The target was holo-[acyl-carrier-protein] synthase from Eubacteriales.

Target sequence: MRILSGTDIVDISRIDRSITRTGDAFINRCFTKSEQEYCDSLKGSRRMESYAARFAAKEAAGKALGTGIVNDGVSLTDIEVVRNEGSAPELVLHGRAREIAEDLHIVSISVSLSHDGGFAVAFCTMLAETP

Starting nanobody (numbered sequentially, as is the target): QVQLVESGGGLVQAGGSLRLSCAASERAFRLAAMGWFRQAPGKEREFVAAILRIGGRTDYADSVKGRFTISRDNNKNTISLQMNSLKPEDTAVYYCAAVTYISRNSLSKYFHHWGQGTQVTVSS

The two are predicted to dock like this:
């Protein structure tokens, strides 16, 4: 067994400007429809905080997988943050990200999100079996 | 490739027993967890039971606890579902499923791989 990890810190105002300036092109490239529905349901500053945290989570997961998102065919929507009522956030991997996780023999994934002071942070850990 | 094939479905009287089996490819059987879901006509697919590969922890839907038992056979690359004290409401298509990884020591509700299903019919 070995542990893979990644972390990322995101300036919330930078995400806000990217969404405002680029609009649907940025949002649809980076976030699934389900992620957009969740974030857009939140009031006030929590909307952008949630978008920034999810962006950080995707980057953190990509680092944990040891992959360049674009270089290995992994899109940001292949790494989805899901939050069900009353539960902590979880990562759902799709497409190429899921294939990489299976090839690495990953058996457990955990993610933690936080924000404070205009920044969002994500920490992603994965447990992989050795061959 | 990931392959899952269910067997053992059929018709049984209420109060009876039935044992389902799911044969898994080596790639499928290596994944973090396997389990069973069911879908009755006109209803959404629902969780029945799951078993982790590492540590062998099991989880059951409340509606089947004490009546159904999931098990794993590493020599045959199969999981099984022993269904006892069957009721008409257990009538459904039963699906074998597998998930690549777990989250926070719990089973992910997002199973990625599915079998074709096997019909279980419980007559009153």
């Amino acid at each position: 067994m070995r542990i893979l990890s990644g972390t990322d810190i995101v300036d919330i105002s930078r995400i806000d400007r990217s969404i405002t300036r680029t609009g649907d092109a940025f949002i649809n490239r980076c976030f699934t429809k389900s992620e957009q529905e969740y974030c857009d349901s939140l009031k006030g500053s929590r909307r952008m905080e949630s978008y920034a945290a999810r962006f950080a989570a995707k980057e953190a997961a990509g680092k944990a997988l040891g992959t360049g998102i674009v270089n290995d065919g992994v899109s940001l929507t292949d790494i989805e943050v899901v939050r069900n009522e009353g539960s902590a956030p979880e990562l759902v991997l799709h497409g190429r990200a899921r294939e990489i996780a299976e090839d690495l023999h990953i058996v457990s994934i955990s993610v933690s999100l936080s924000h404070d002071g205009g920044f969002a942070v994500a920490f992603c850990t994965m447990l992989a079996e050795t061959p | 490739q990931v392959q899952l094939v269910e067997s053992g479905g059929g018709l049984v009287q209420a109060g009876g027993s039935l044992r389902l089996s799911c044969a898994a490819s080596e790639r499928a059987f290596r994944l973090a967890a396997m389990g069973w879901f069911r879908q009755a006509p006109g209803k959404e697919r629902e969780f029945v039971a799951a078993i982790l590969r590492i540590g062998g922890r099991t989880d059951y839907a409340d509606s089947v606890k004490g009546r159904f038992t999931i098990s794993r056979d590493n020599n045959k690359n199969t999981i099984s579902l022993q269904m006892n004290s069957l009721k008409p409401e257990d009538t459904a298509v039963y699906y074998c499923a597998a998930v690549t990884y777990i989250s926070r020591n719990s089973l992910s509700k997002y199973f990625h791989h599915w079998g074709q299903g096997t019909q279980v019919t419980v007559s009153s």

All structures and outcomes here came from computer predictions, and none was measured in an experiment.

## Mutant 1: S103Y

S103Y, in CDR3, was a predicted loss against the template (the best design so far, here the starting nanobody). The small serine had rested against target E90. With tyrosine, the model could not place the binder reliably, perhaps because the ring needed more room than the site offered.

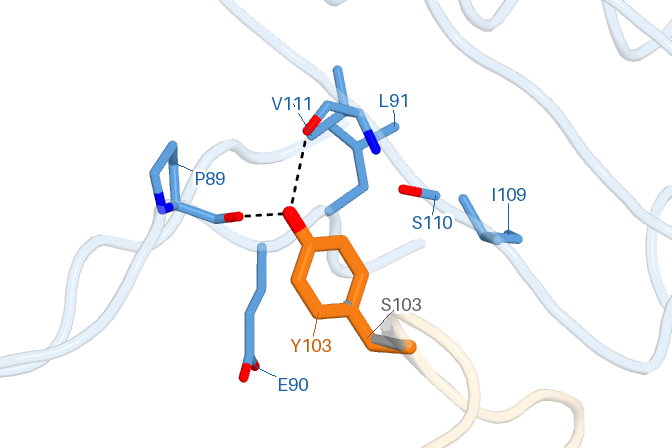
S103Y near target E90, L91 and I109, with the old side chain in gray, the new one in orange and target residues in blue. Only one of the repeated predictions is pictured each time, with dashes for its possible hydrogen bonds; only those that persist from model to model count as bonds in the text.

## Mutant 2: N105G

Predicted affinity increased with N105G in CDR3. Neither asparagine nor glycine made steady contact with the target, so contacts did not explain the gain. Glycine allows backbone angles that other residues find costly and may have eased the loop into its bound shape. This mutant became the template.

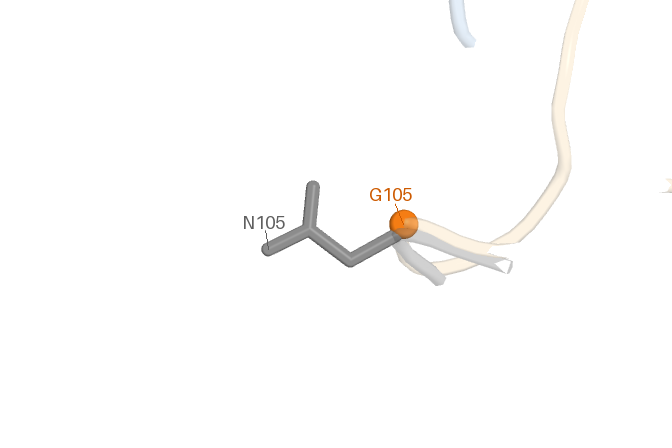
N105G, with no target residue close enough to draw.

## Mutant 3: A32S and K109V

Combining A32S in CDR1 with K109V in CDR3 gave a large predicted loss. In the template, A32 lay against target V107 and K109 hydrogen-bonded to target N84. The mutant had no dependable bound structure. Serine brought a polar group to a hydrophobic contact, and valine could not replace lysine's hydrogen bond, so either mutation could have been responsible.

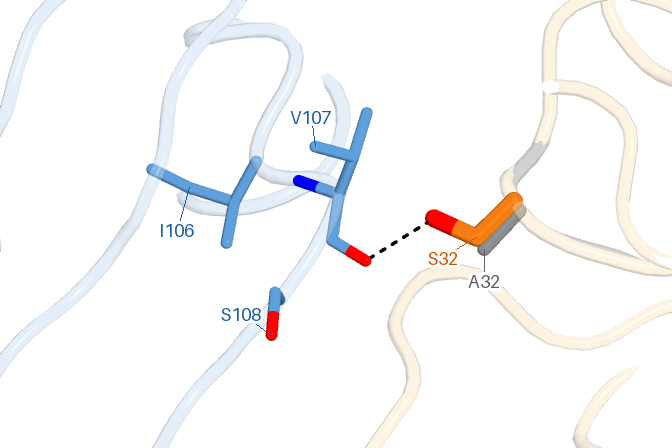
A32S beside target I106, V107 and S108.

## Mutant 4: Y101S and S103A

The calculation disfavored the CDR3 pair Y101S and S103A. Binder Y101 had hydrogen-bonded to the backbone of target L91 and L93 while packing against L93 and I106 through I109. Serine kept only the contacts with target V107, S108 and I109. Alanine at binder position 103 still touched target E90.

Elsewhere, binder R30 lost its hydrogen bond to target H105, while binder I54, T100 and H112 picked up contacts. Removing the tyrosine's long reach was the likelier cause of the loss, although it was not tested alone.

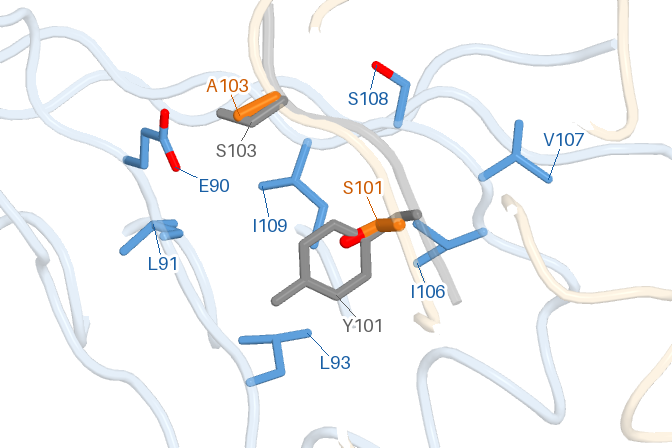
Y101S and S103A among target E90, L91, L93 and I106 through I109.

## Mutant 5: S103R

With S103R, the binder was much less likely to bind, by the model. Arginine might have been expected to pair with target E90, the serine's neighbor, but no convincing complex emerged. Together with S103Y, this suggested that limited space mattered more here than complementary charge.

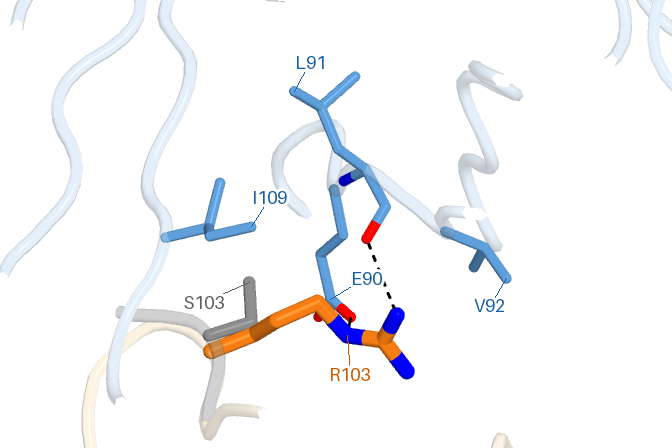
S103R near target E90, L91, V92 and I109.

## Mutant 6: L31N

L31N in CDR1 was predicted to be very harmful. Leucine had leaned on E102 in a target helix, and with asparagine the binder's placement became uncertain. Glutamate has a nonpolar stem beneath its charged tip, which leucine probably covered better than a polar amide could.

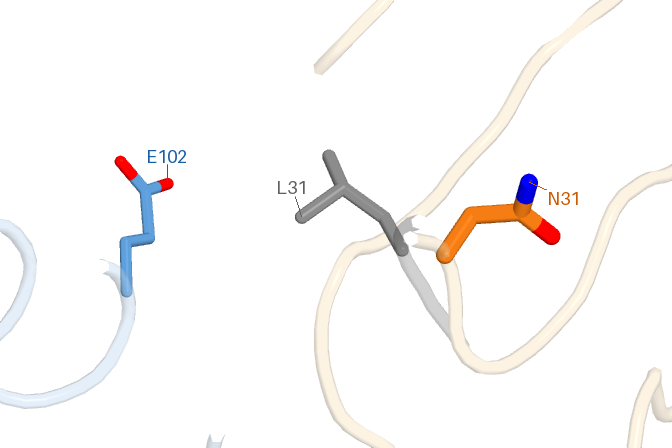
L31N next to target E102.

## Mutant 7: T100M and Y110V

Predicted affinity fell sharply when T100M and Y110V were made together in CDR3. Binder T100 had both touched and hydrogen-bonded to target E102, while binder Y110 covered target V82 and V92. The model found no trustworthy arrangement for the mutant. Methionine lacks threonine's hydroxyl and valine has far less surface than tyrosine, but their effects could not be separated.

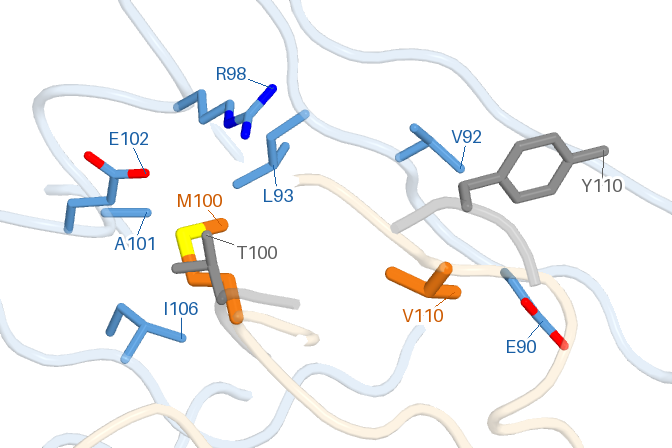
T100M and Y110V with target E90, V92, R98 and E102.

## Mutant 8: Y110H

Y110H was predicted to be harmless, ranking about level with the template, which was kept. The smaller histidine ring held on to target V92 but no longer reached V82. Binder I54 gained contact with target E129, while binder R30 and H113 lost hydrogen bonds to target H105 and R98. Those two bonds and the V82 contact therefore seemed dispensable.

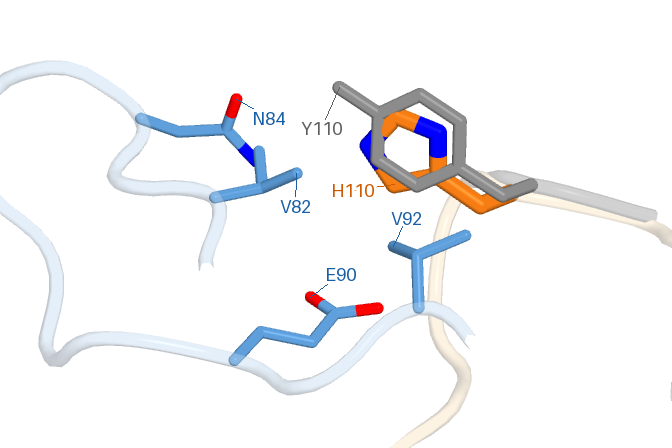
Y110H near target V82, N84, E90 and V92.

## Mutant 9: R27Y and Y110W

The pairing of R27Y in CDR1 with Y110W in CDR3 was strongly disfavored by the calculation. Binder R27 had formed salt bridges with target E102 and D103, which neutral tyrosine could not reproduce. Tryptophan meanwhile added bulk where binder Y110 had met target V82 and V92. No reliable binding mode remained, and either lost charge pairing or crowding could have been the reason.

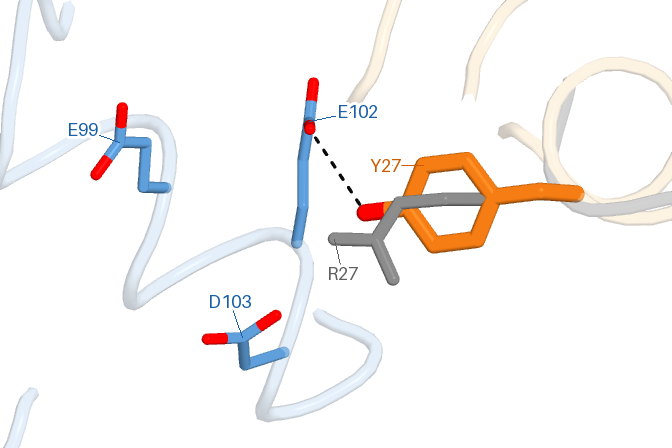
R27Y facing target E99, E102 and D103.

## Mutant 10: I102Q and R104Y

I102Q with R104Y, both in CDR3, produced a predicted loss. Like isoleucine, glutamine touched target S108 and made backbone-to-backbone hydrogen bonds with target V107 and I109. Where binder R104 had touched only target A88, tyrosine also reached P89 and S110 and hydrogen-bonded to the backbone of P89, I109 and V111.

However, binder A32 came away from target V107, and binder R30 and H113 lost their hydrogen bonds to target H105 and R98. A richer set of local contacts did not make a better interface overall.

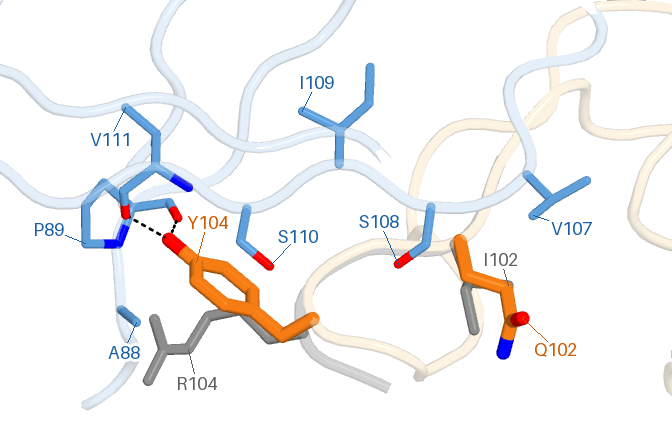
R104Y and I102Q along target A88, P89 and V107 through V111.

## Mutant 11: A32V

A32V left predicted affinity essentially unchanged, and the template stayed. Valine sat against target V107 as alanine had, suggesting room for a slightly larger hydrophobic group but no reward for it. Binder Y110 gained a hydrogen bond to target N84, and binder H113 lost one to target R98.

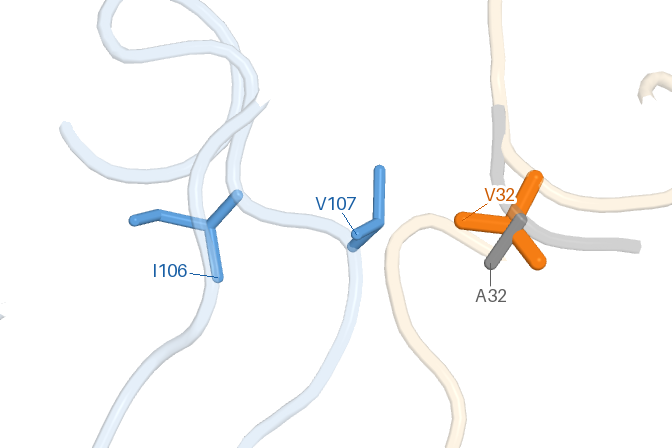
A32V beside target I106 and V107.

## Mutant 12: Y110K

Y110K made the nanobody less likely to bind, by the model. Lysine gave up tyrosine's packing on target V82 and V92 and found no lasting partner. Binder Y101 also lost touch with target S108. Since histidine had been tolerated, this nonpolar patch seemed to suit a flat ring better than a flexible, charged chain.

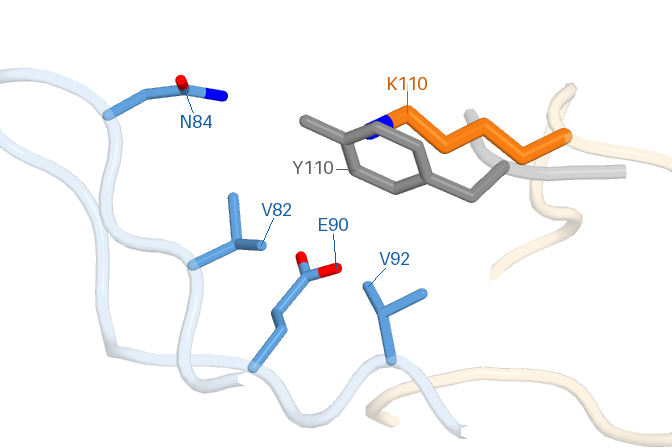
Y110K near target V82, N84, E90 and V92.

## Mutant 13: I54P and Y110R

Together, I54P in CDR2 and Y110R in CDR3 were predicted to be harmful. Binder I54 had only grazed target M1, V107 and E129, and proline made no consistent contact. Arginine kept target V92 but lost V82, and binder H113 lost its hydrogen bond to target R98. Y110H had shed those same two contacts harmlessly, so the cost may have come from arginine's charge and flexibility or from proline constraining CDR2.

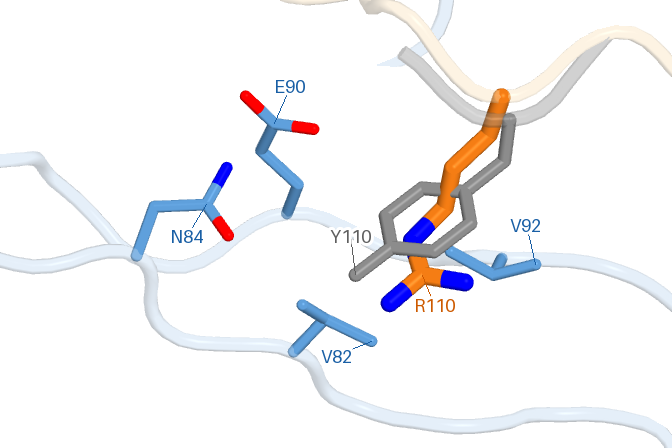
Y110R near target V82, N84, E90 and V92.

## Mutant 14: S108R and F111Y

The calculation favored S108R with F111Y, both in CDR3. Binder S108 had brushed target E90, whereas arginine made no steady contact, and neither ring at binder position 111 engaged the target.

The new contacts arose at other positions. Binder K109 formed a salt bridge with target E90, binder Y110 hydrogen-bonded to the same glutamate, and binder T100 packed against target A101. The mutations may have repositioned the loop, though neither could be credited alone. Both joined N105G in the new template.

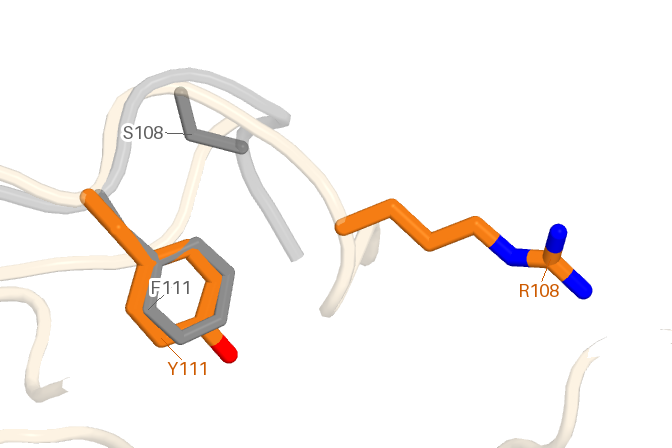
S108R and F111Y, with the old binder laid onto the new pose and no target residue close enough to draw.

## Mutant 15: S106R

Predicted affinity decreased with S106R in CDR3. The serine had no regular partner, and arginine formed a salt bridge with target E90. At the same time, binder K109 and Y110 lost their bonds to E90, so the arginine apparently competed for a group that was already satisfied. New contacts from binder I54, S103 and Y110 to target V107, I109 and N84, respectively, did not make up the difference.

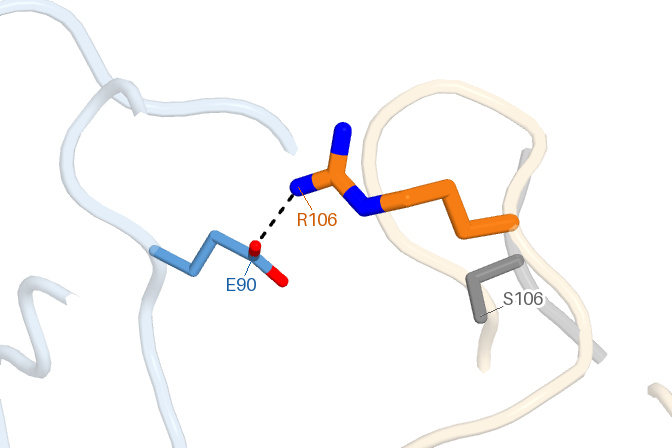
S106R next to target E90.

## Mutant 16: R53L

R53L in CDR2 was a predicted loss. Arginine had formed a salt bridge with E129 near the target's C terminus, while leucine stayed out of steady contact. Neighboring binder I54 gained packing on target V107, but this apparently could not replace the charge pair.

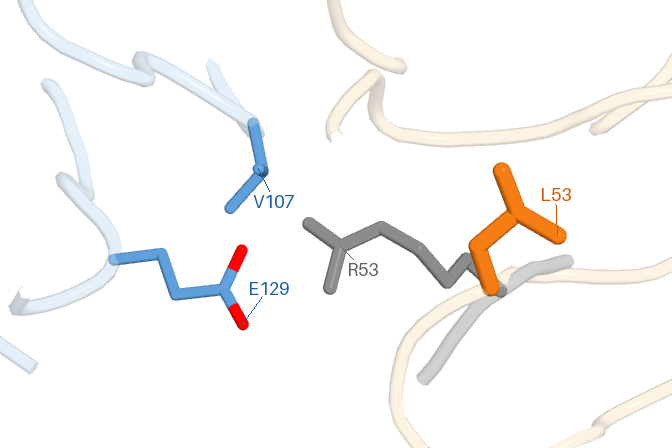
R53L near target V107 and E129.

## Mutant 17: V99T and S103T

A large predicted loss followed from V99T and S103T in CDR3. Binder position 99 made no stable target contact with either side chain. Threonine at binder position 103 kept the contact with target E90 and added a hydrogen bond to the backbone of target I109. The contacts offered no explanation for the drop.

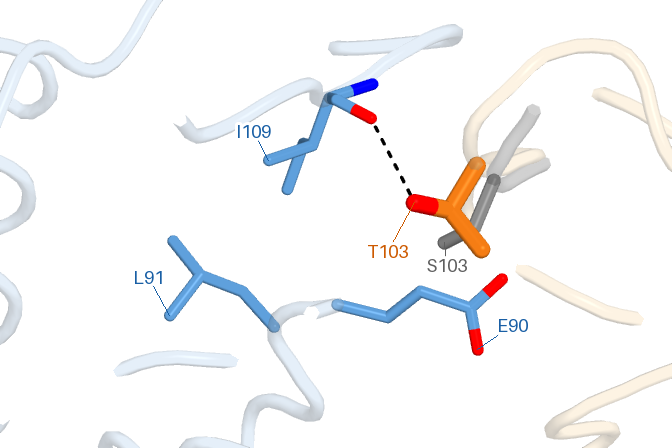
S103T near target E90, L91 and I109.

## Mutant 18: V99T

V99T alone was disfavored by the calculation, though less severely than with S103T. The residue again stayed clear of the target. Binder S103 and R104 gained hydrogen bonds to target E90 and the I109 backbone, while binder Y101 lost contact with target S108.

Valine and threonine have similar shapes, so the added polarity may have disturbed packing at the base of CDR3. The comparison also implied that S103T had done further harm in mutant 17, possibly through its extra methyl group.

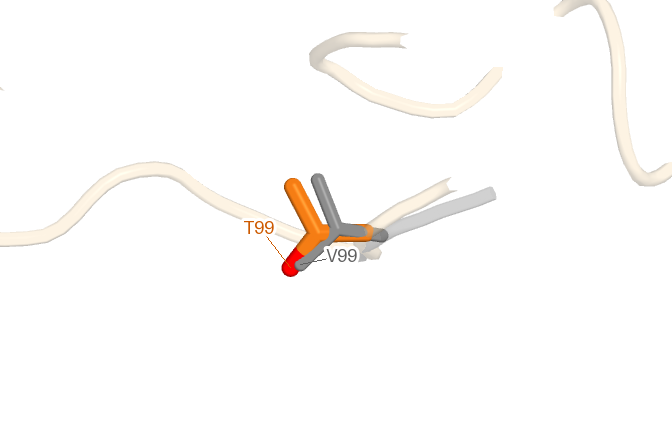
V99T, with no target residue close enough to draw.

## The best design and what the target favored

Mutant 14 was the best design overall, carrying N105G, S108R and F111Y. It was predicted to bind far better than the starting nanobody, with moderate confidence in the modelled interface.

Final sequence: QVQLVESGGGLVQAGGSLRLSCAASERAFRLAAMGWFRQAPGKEREFVAAILRIGGRTDYADSVKGRFTISRDNNKNTISLQMNSLKPEDTAVYYCAAVTYISRGSLRKYYHHWGQGTQVTVSS

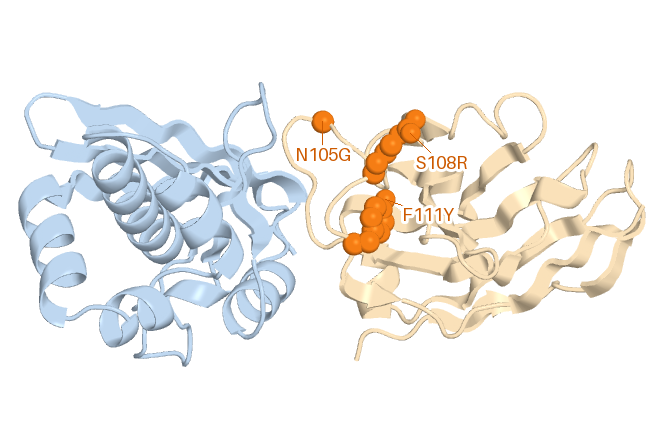
The whole final complex, with the target in pale blue, the binder in pale orange and the side chains that differ from the start as orange spheres.

The predictions favored a CDR3 laid along the target's strands. At its center, binder Y101 reached the backbone of target L91 and L93, and the backbone of binder I102 paired with target V107 and I109. Binder position 103 did best as a small serine, and position 110 as a tyrosine or histidine ring over target V92. Small hydrophobic residues suited binder position 32, against target V107.

Around this core, the favored design met the target's acidic residues with binder R27 at E102 and D103, R53 at E129, and K109 and Y110 at E90. Target E102 also received nonpolar packing from binder L31 and a hydrogen bond from binder T100. Of these binder residues, L31, R53 and Y110 had support from single mutations, while the others were changed only in pairs.

The calculation disfavored bulk at binder position 103, polar replacements for L31 or V99, lysine at 110, loss of the R53 charge, and an arginine at 106 competing for target E90. All the retained mutations lay at CDR3 positions without steady target contact, which suggested preserving the contacting side chains and tuning the loop that presents them.